Edits to an antibody Fv against a Methanomicrobiales sulfur transfer protein

The target is a sulfur transfer protein from Methanomicrobiales, involved in thiamine biosynthesis. Its site combines exposed strands with a loop of mixed polar and nonpolar character. The binder is an antibody Fv with a heavy chain (HC) and a light chain (LC), each numbered sequentially. All structures and outcomes here come from a structural model and are plausible but untested.

Target sequence: MHPARPVPHKVMKILLPDKSCRDAGPGPVTVDALLAKLGFDPVDVIVSRNGTLVTEDAVVGNDDEIRIIRIAHGG

Starting design: VH: QVQLQQPGAELVKPGASVKLSCKASGYTFKISAIHWVKQRPGHGLEWIGEIIEILDQINYNEKIQKKATLTADKSSSTAFMQLSSLTSEDSAVYYCAREKIGEDKFVWGAGTTVTVSS VL: DILLTQSPAILSVSPGERVSFSCRASQSIFTAAHWYQQRTNGSPRLLIKYASKLMSGIPSRFSGSGSGTDFTLSINSVESEDIANYYCQQTFEIPRTFGSGTKLEIK

Folding the sequences together gives this model.
């Protein structure tokens, strides 16, 4: 029996650098606030929202797909 | 300091193609988004698209007729936009611009003036 | 696409006056509105990001405000070097879109 499609939770879907998925939220929140909650420093990562690059001041919401990619620093 | 270098002008014939360059100097091309913007008098500023090397992503403005193909060469830190099948409506200034998370800058090139003339 | 409506097309003011530029979005873009200055024969120069964040190196006489659909750029005491076109831009959704601009003239 196919269950009725559940109403989505009001959370953001986050793809972390280790490729695991995590829920966060609810939004709206800034990327800076999101990264702080998840324990990331903005200088150490790249963040995309729905396939486009976003910066610290961008606002992300509950229906967004967020990817966080770790930047490899030299030295 | 990040700077973007664009050629100043290109004169081309209708029906031809042109490949515009945007060379980033002094920096981390790979982790930036490079945007392209068209400016015609009377039509305002128009976002053409973006290329984001670290994401392996190219996004185009799908609401306009596709004229552009965006590419990049990481070894030379240069982004390219090829414009094809040129008409007089393609005469404009074409800017590249760069943004990156963690920087308090959004850097623009000086633009390339493309003139399509028979 | 998100339409940005700028008004008026031309502002003509005397030096030292306060001036405000209006930008209205066709749907909520939260704070994803940005303001550019473009002088004749120049490239766009980002003044304000995310509605109210003044960019480094931009004079403090510039400020921005708003959220949702209505955004304002202000110059609290216009100087002759401020003669330019001013554009708003939204970056909330692809395609990024610009307003049609407001020309600032100094009497």
């Amino acid at each position: 029996m196919h269950p009725a499609r559940p109403v989505p939770h009001k959370v953001m879907k986050i793809l972390l650098p280790d490729k695991s998925c995590r829920d966060a939220g609810p939004g709206p929140v800034t990327v800076d606030a999101l990264l702080a909650k998840l324990g990331f420093d903005p200088v150490d990562v790249i963040v995309s929202r729905n396939g486009t690059l976003v910066t610290e001041d961008a606002v992300v919401g509950n229906d967004d797909e967020i990817r966080i990619i770790r930047i490899a620093h030299g030295g | 300091q990040v700077q973007l270098q664009q050629p100043g002008a290109e004169l081309v014939k209708p029906g031809a193609s042109v490949k515009l360059s945007c060379k980033a100097s002094g920096y981390t091309f790979k982790i930036s988004a490079i945007h392209w913007v068209k400016q015609r008098p009377g039509h305002g500023l128009e976002w053409i698209g973006e290329i984001i090397e670290i994401l392996d992503q190219i996004n185009y403005n799908e609401k306009i007729q596709k004229k552009a193909t965006l590419t990049a060469d990481k070894s030379s830190s240069t982004a390219f936009m090829q414009l094809s099948s040129l008409t007089s409506e393609d005469s404009a200034v074409y800017y590249c611009a760069r943004e990156k998370i963690g920087e308090d800058k959004f850097v623009w090139g000086a633009g390339t003036t493309v003139t399509v003339s028979s | 696409d998100i339409l940005l409506t700028q008004s008026p097309a031309i502002l003509s003011v005397s030096p030292g006056e306060r001036v405000s530029f209006s930008c209205r979005a066709s749907q909520s873009i939260f704070t994803a509105a940005h303001w550019y200055q473009q002088r004749t024969n120049g490239s766009p120069r980002l003044l304000i990001k995310y509605a109210s964040k003044l960019m480094s190196g931009i004079p403090s006489r510039f400020s921005g405000s708003g959220s949702g659909t209505d955004f304002t750029l202000s110059i609290n005491s216009v100087e002759s070097e401020d003669i330019a076109n001013y554009y708003c831009q939204q970056t909330f959704e692809i395609p990024r879109t610009f307003g049609s601009g407001t020309k600032l003239e100094i009497k």

At the start, the HC covers target Ile46 and the stretch from Gly51 to Glu56, while the LC mainly meets target Arg49 and Asp57 to Val59. Each candidate is built from, and compared with, the best design so far.

1. With HC Leu55→Asp and HC Ile101→Tyr, predicted affinity is much lower. Originally, Leu55 in CDR-H2 rests on target Ile69, and Ile101 in CDR-H3 lies against target Ile46, Val47, Thr55 and Glu56. The candidate has no reliable modelled pose. A charge on a nonpolar patch or a bulky ring in a close fit could each be responsible.

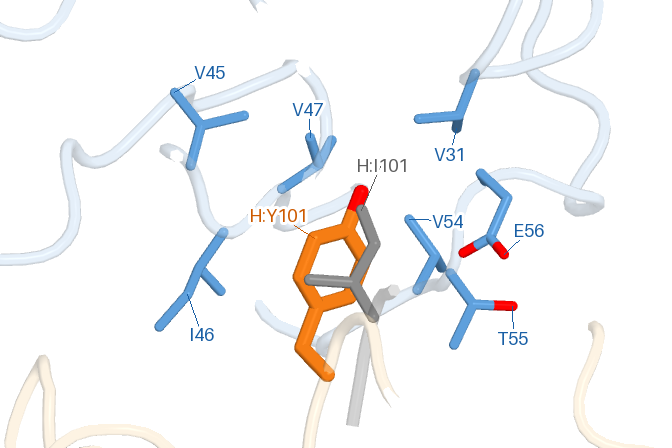
HC Ile101→Tyr near target Ile46, Val47, Thr55 and Glu56, with the old side chain gray, the new one orange and target residues blue. Dashes in these pictures mark polar contacts in a single prediction; the text counts only contacts that most of the models share.

2. HC Ile31→Glu with LC Tyr50→Leu is predicted to diminish binding greatly. Ile31 in CDR-H1 normally touches target Ile46 and Ile71, and Tyr50 in CDR-L2 covers target Asp57 and Ala58. The model cannot place this candidate with confidence. Glutamate probably suits the isoleucines poorly, and leucine lacks tyrosine's flat face, but the effects cannot be separated.

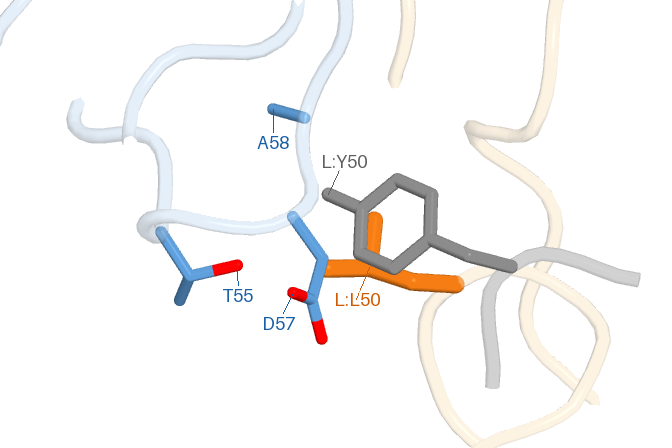
LC Tyr50→Leu beside target Thr55, Asp57 and Ala58.

3. For HC Asp104→Gln and LC Arg96→Tyr, predicted binding is stronger. Asp104 in CDR-H3 has no stable contact, whereas glutamine hydrogen-bonds to target Glu56. A neutral donor plausibly suits this acidic surface better than another acid. LC position 96 in CDR-L3 only grazes the target with either residue, and HC Glu50 loses its hydrogen bond to target Thr52. Both edits are carried forward.

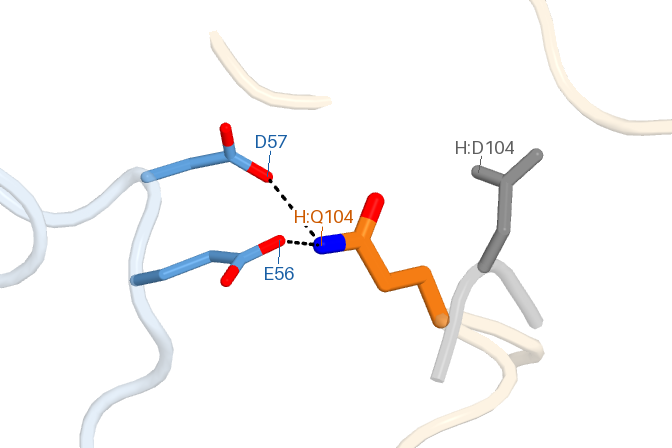
HC Asp104→Gln with target Glu56 and Asp57.

4. LC Thr31→Ser and LC Phe92→Val together are expected to hurt badly. In CDR-L1, serine keeps threonine's faint contact with target Val59 but not that with Asp57. In CDR-L3, valine preserves the backbone hydrogen bond to target Arg49 but loses the ring's packing against it. Branching close to the backbone may suit this loop poorly, though the contacts hardly explain so large a drop.

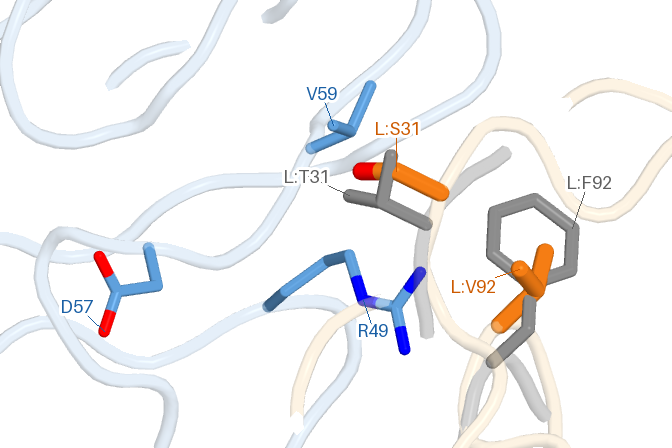
LC Phe92→Val and LC Thr31→Ser near target Arg49, Asp57 and Val59.

5. The pairing of LC Phe30→Trp and LC Lys53→Asn is predicted to be damaging. Phe30 in CDR-L1 lies against target Pro28 and Val59, while the larger tryptophan leaves Pro28 and extends to target Val60 and Gly61. In CDR-L2, asparagine replaces lysine's packing and salt bridge at target Asp57 with a hydrogen bond. The displaced ring or the lost charge pairing may account for the decline.

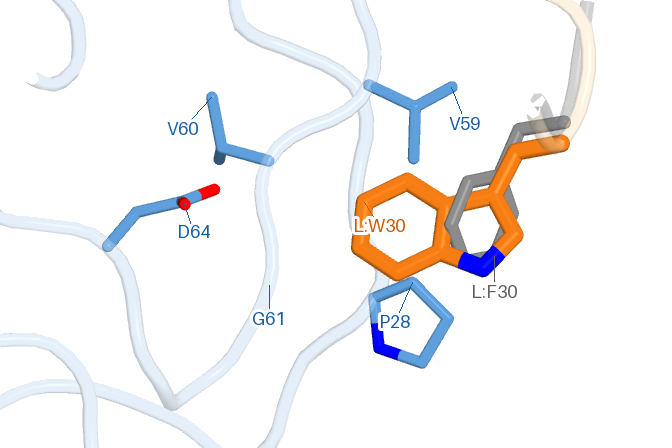
LC Phe30→Trp among target Pro28, Val59, Val60, Gly61 and Asp64.

6. HC Ile31→Val with HC Gln57→Thr leaves predicted affinity about the same. The shorter valine gives up isoleucine's contact with target Ile46, and threonine in CDR-H2 brushes target Gly51 as glutamine does. The packing at HC position 31 therefore seems dispensable here. Neither edit is kept.

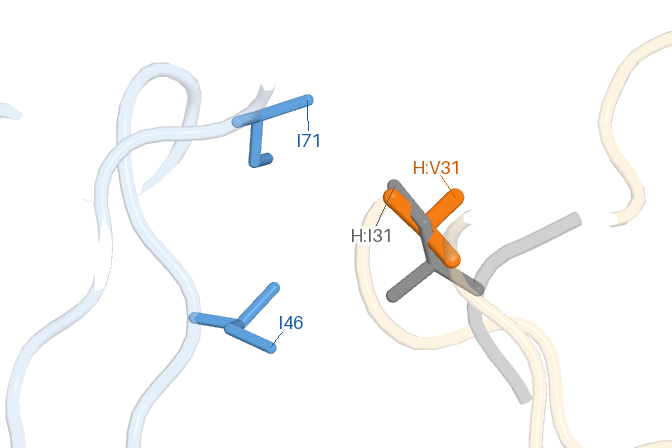
HC Ile31→Val beside target Ile46 and Ile71.

7. After HC Ile54→Ala and HC Leu55→Thr, predicted binding is far weaker. In the best design so far, these CDR-H2 residues form a nonpolar tip, with Ile54 on target Ile46 and Leu55 on target Ser48 and Leu53. The candidate yields no dependable pose. Shrinking both probably removes much of the cover over the target's hydrophobic patch.

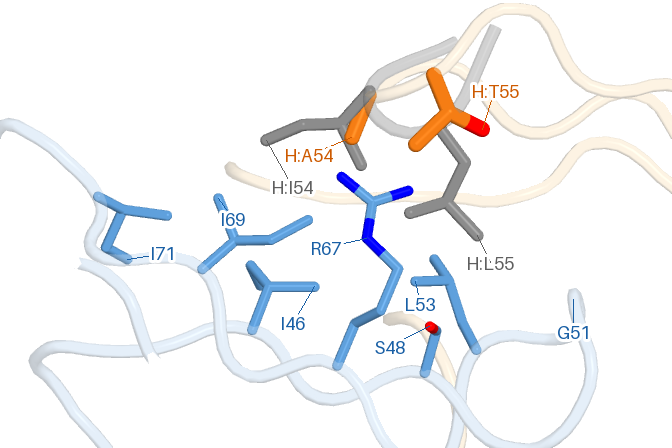
HC Leu55→Thr and HC Ile54→Ala, laid onto the earlier design's pose, near target Ile46, Ser48, Leu53 and Ile69.

8. Introducing HC Gly102→Lys and LC Phe92→Leu is predicted to boost binding. Gly102 in CDR-H3 makes no lasting contact. Lysine runs along target Ile46 and Ile71, hydrogen-bonds to the backbone of target Pro42 and Val45, and forms a salt bridge with target Glu56. Its hydrocarbon stem and charged tip appear well matched to this mixed surface, making it the likelier contributor.

Leu92 keeps the backbone hydrogen bond to target Arg49 without the ring's packing, so the loss of that packing is unlikely to explain candidate 4 on its own. Both edits join the best design so far.

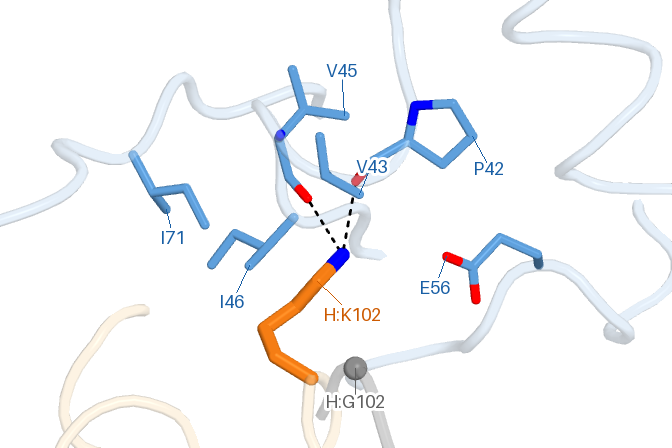
HC Gly102→Lys with target Pro42, Val45, Ile46, Glu56 and Ile71.

9. Predicted affinity is much lower with HC Ile52→Leu and HC Asn59→Asp, both in CDR-H2. Leucine contacts target Thr52 and Leu53 as isoleucine does, but aspartate loses asparagine's hydrogen bond to the backbone of target Gly51. Aspartate cannot donate to a carbonyl, which may explain the loss, although leucine's different shape could also matter. HC Gln57 gains a bond to the same glycine, apparently without compensating.

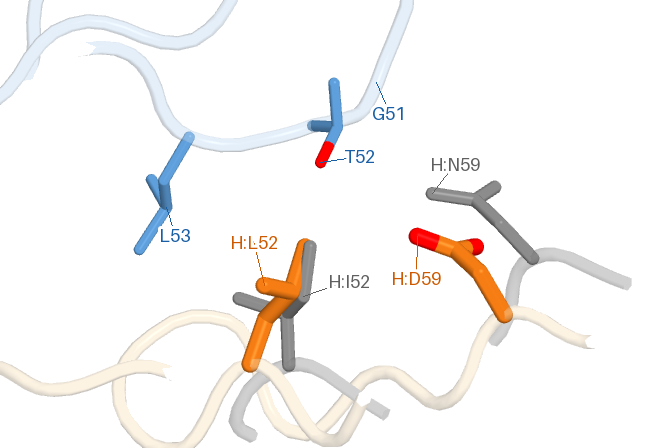
HC Ile52→Leu and HC Asn59→Asp against target Gly51, Thr52 and Leu53.

10. HC Ile31→Gly plus LC Tyr50→Trp is predicted to be severely damaging. Glycine loses isoleucine's contact with target Ile71. Tryptophan still covers target Asp57 and Ala58 and adds a hydrogen bond to target Thr55, but HC Ile54 leaves target Ile46 and LC Lys49 loses its salt bridge to target Asp57. A looser CDR-H1 or a bulkier ring may shift the interface.

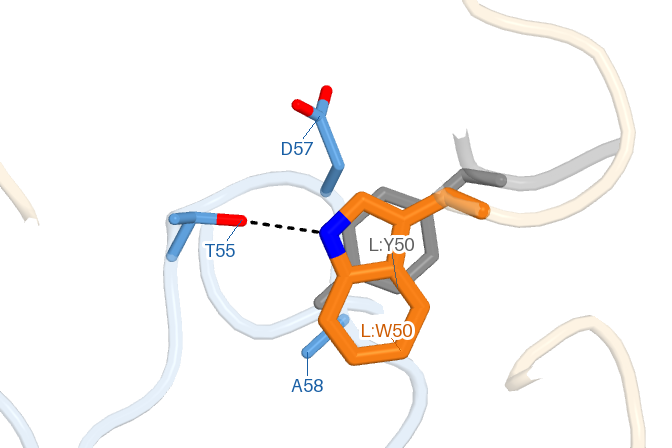
LC Tyr50→Trp over target Thr55, Asp57 and Ala58.

11. HC Gln104→Asn and LC Phe30→Tyr are predicted to be tolerated, with no clear gain. Gln104 now only brushes target Glu56, so shortening it costs little contact. Tyrosine occupies phenylalanine's place on target Pro28 and Val59, suggesting that a ring of this size fits with or without a hydroxyl. The edits are not retained.

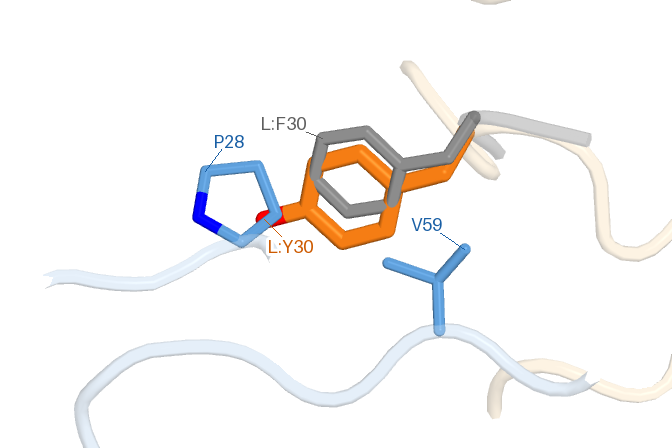
LC Phe30→Tyr against target Pro28 and Val59.

12. Combining LC Ala32→Glu with LC Tyr96→Arg, a return to the starting residue, is predicted to be advantageous. Ala32 in CDR-L1 has no consistent contact. Glutamate forms a salt bridge with target Arg49, lies against target Ala58 and hydrogen-bonds to the backbone of target Val59. Its length and charge plausibly drive the gain, since LC position 96 still only grazes target Thr52.

Hydrogen bonds also appear from HC Glu50 to target Thr52, LC Tyr50 to target Thr55, and the LC Thr91 backbone to target Arg49, while LC Lys49 loses its salt bridge to target Asp57. Both edits are carried forward.

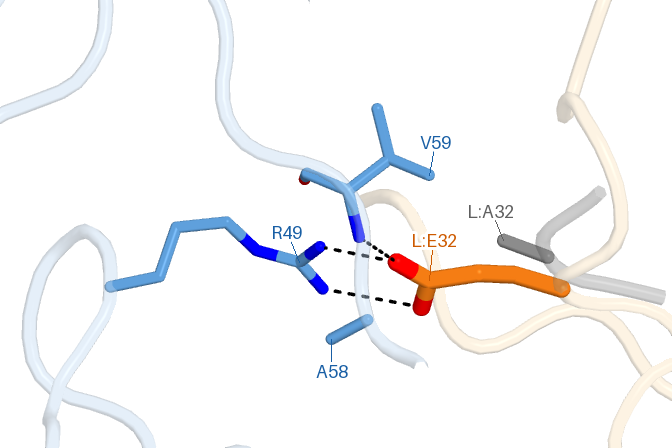
LC Ala32→Glu with target Arg49, Ala58 and Val59.

13. With HC Glu99→Phe and LC Arg96→Tyr, predicted binding is essentially unchanged. Phenylalanine in CDR-H3 reaches target Thr55, where glutamate has no stable contact, and LC position 96 remains marginal. HC Glu50 and LC Ile94 lose their contacts with target Thr52, and HC Lys102 leaves target Ile46, so gains and losses may cancel. Neither edit is adopted.

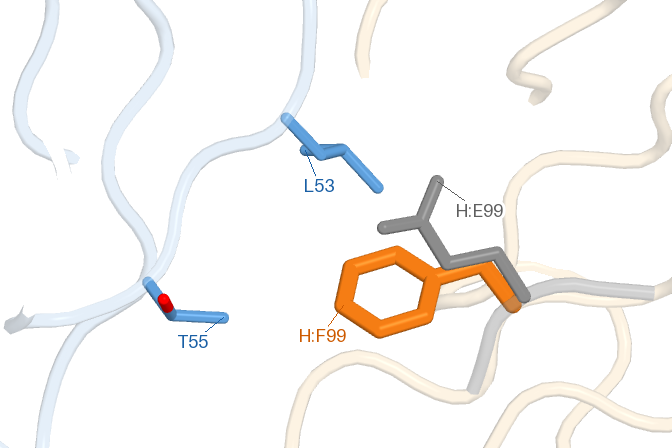
HC Glu99→Phe near target Leu53 and Thr55.

14. HC Glu99→Phe together with LC Phe30→Tyr is expected neither to help nor to hurt. Tyr30 preserves the packing on target Pro28 and Val59. Phe99 again gains target Thr55, and HC Lys102 again loses target Ile46, which suggests that the new ring trades one contact for another. The best design so far stands.

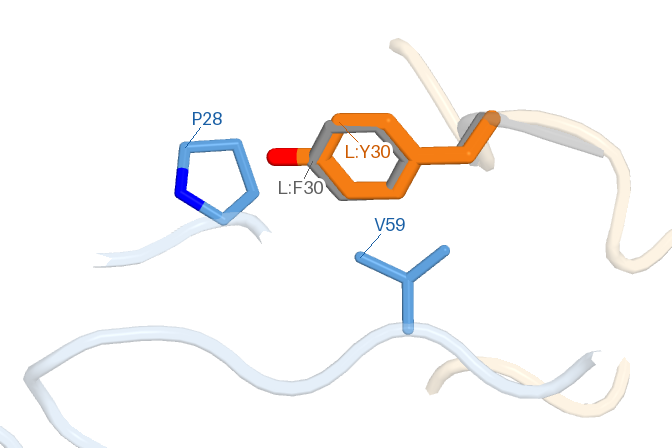
LC Phe30→Tyr beside target Pro28 and Val59.

15. Predicted affinity holds about level with HC Phe29→Ser and LC Leu92→Phe. HC position 29 in CDR-H1 makes no steady contact with either residue. Phe92, like leucine, hydrogen-bonds to target Arg49 through its backbone. Their apparent equivalence supports, without proving, HC Lys102 as the source of the gain in candidate 8. These edits are set aside.

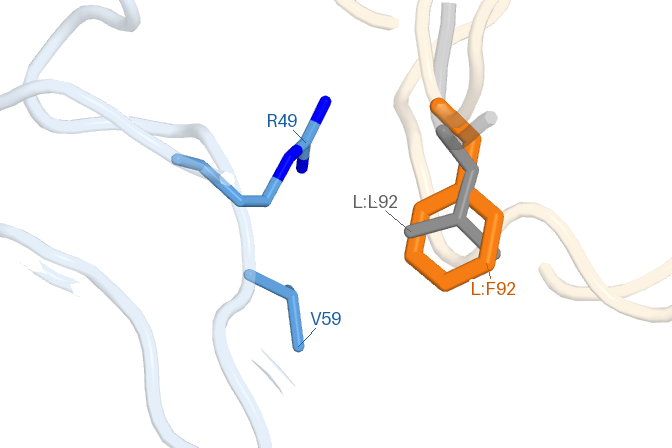
LC Leu92→Phe near target Arg49 and Val59.

16. LC Phe30→Asp and LC Tyr50→Arg are predicted to diminish binding sharply. Aspartate loses the ring's packing on target Pro28 and only skims Val59. Arginine keeps the hydrogen bond to target Thr55 and gains a salt bridge with target Asp57, but LC Glu32 loses its bridge to target Arg49, and HC Ile31 and Ile54 lose their packing on target Ile71 and Ile46, respectively. The new charge pair seems a poor exchange for the aromatic surfaces.

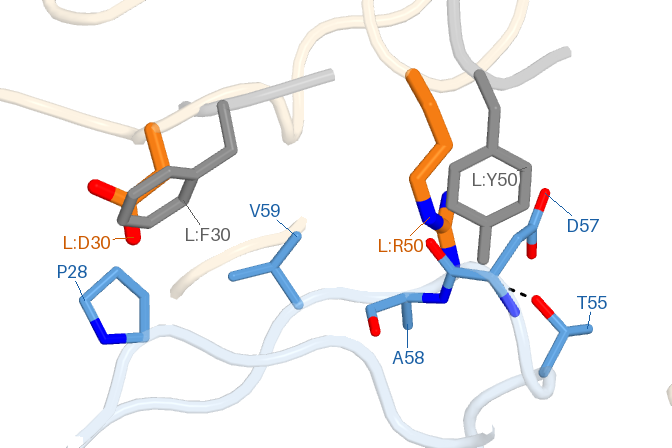
LC Tyr50→Arg and LC Phe30→Asp with target Pro28, Thr55, Asp57, Ala58 and Val59.

17. For HC Glu50→Leu and LC Leu92→Ala, predicted binding is much weaker. Leucine in CDR-H2 cannot make glutamate's hydrogen bond to target Thr52, and Ala92 loses the backbone hydrogen bond to target Arg49. Candidates 3 and 13 lose the Thr52 bond without a net predicted penalty, so the cause may instead be poor accommodation of leucine or a CDR-L3 less well supported by alanine.

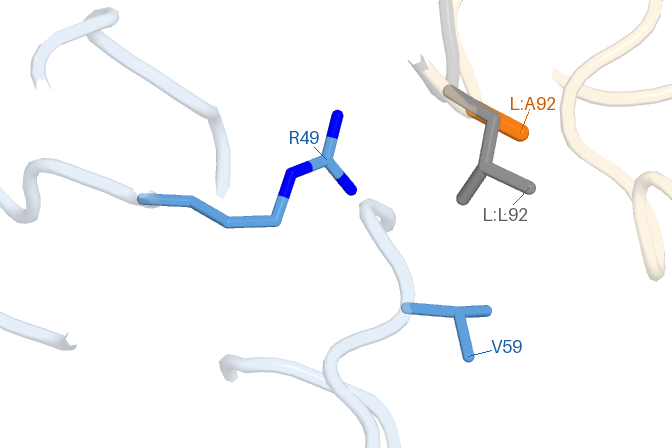
LC Leu92→Ala near target Arg49 and Val59.

The best design overall is candidate 12, which carries HC Gly102→Lys, HC Asp104→Gln, LC Ala32→Glu and LC Phe92→Leu. Its modelled interface is confident, and its predicted affinity is much higher than that of the starting design.

Final design: VH: QVQLQQPGAELVKPGASVKLSCKASGYTFKISAIHWVKQRPGHGLEWIGEIIEILDQINYNEKIQKKATLTADKSSSTAFMQLSSLTSEDSAVYYCAREKIKEQKFVWGAGTTVTVSS VL: DILLTQSPAILSVSPGERVSFSCRASQSIFTEAHWYQQRTNGSPRLLIKYASKLMSGIPSRFSGSGSGTDFTLSINSVESEDIANYYCQQTLEIPRTFGSGTKLEIK

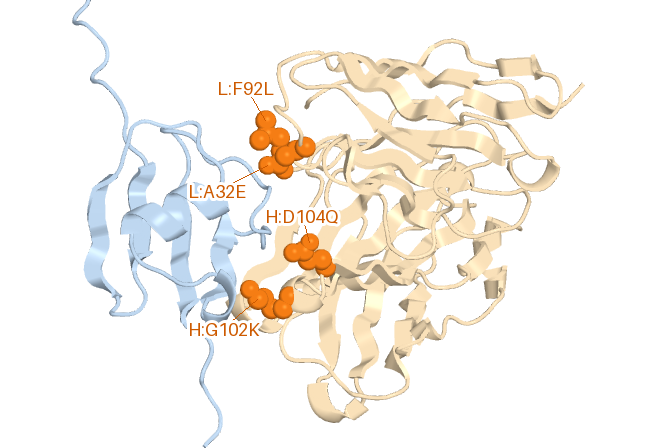
The whole final complex, with the target pale blue, the binder pale orange and side chains that differ from the start as orange spheres.

Because edits come in pairs, preferences at single positions are inferences. On the HC, the predictions favor bulky aliphatic residues at positions 52, 54, 55 and 101 over target Ile46, Leu53 and their neighbors, and a hydrogen-bond donor at position 59 for the target Gly51 backbone. They also favor lysine at position 102, with its stem on target Ile46 and Ile71 and its tip at the backbone of target Pro42 and Val45. A neutral amide suits HC position 104 near target Glu56.

On the LC, the predictions favor glutamate at position 32 for target Arg49, and leucine or phenylalanine at position 92, whose backbone bonds to the same arginine. Target Pro28 and Val59 suit phenylalanine or tyrosine at LC position 30, while target Thr55 to Ala58 suit tyrosine at LC position 50, with LC Lys53 pairing with target Asp57. The changes to avoid, on these predictions, are acids facing the nonpolar patches, drastic shortening of packed side chains, tryptophan in place of the smaller rings, and new contacts that come at the expense of established ones.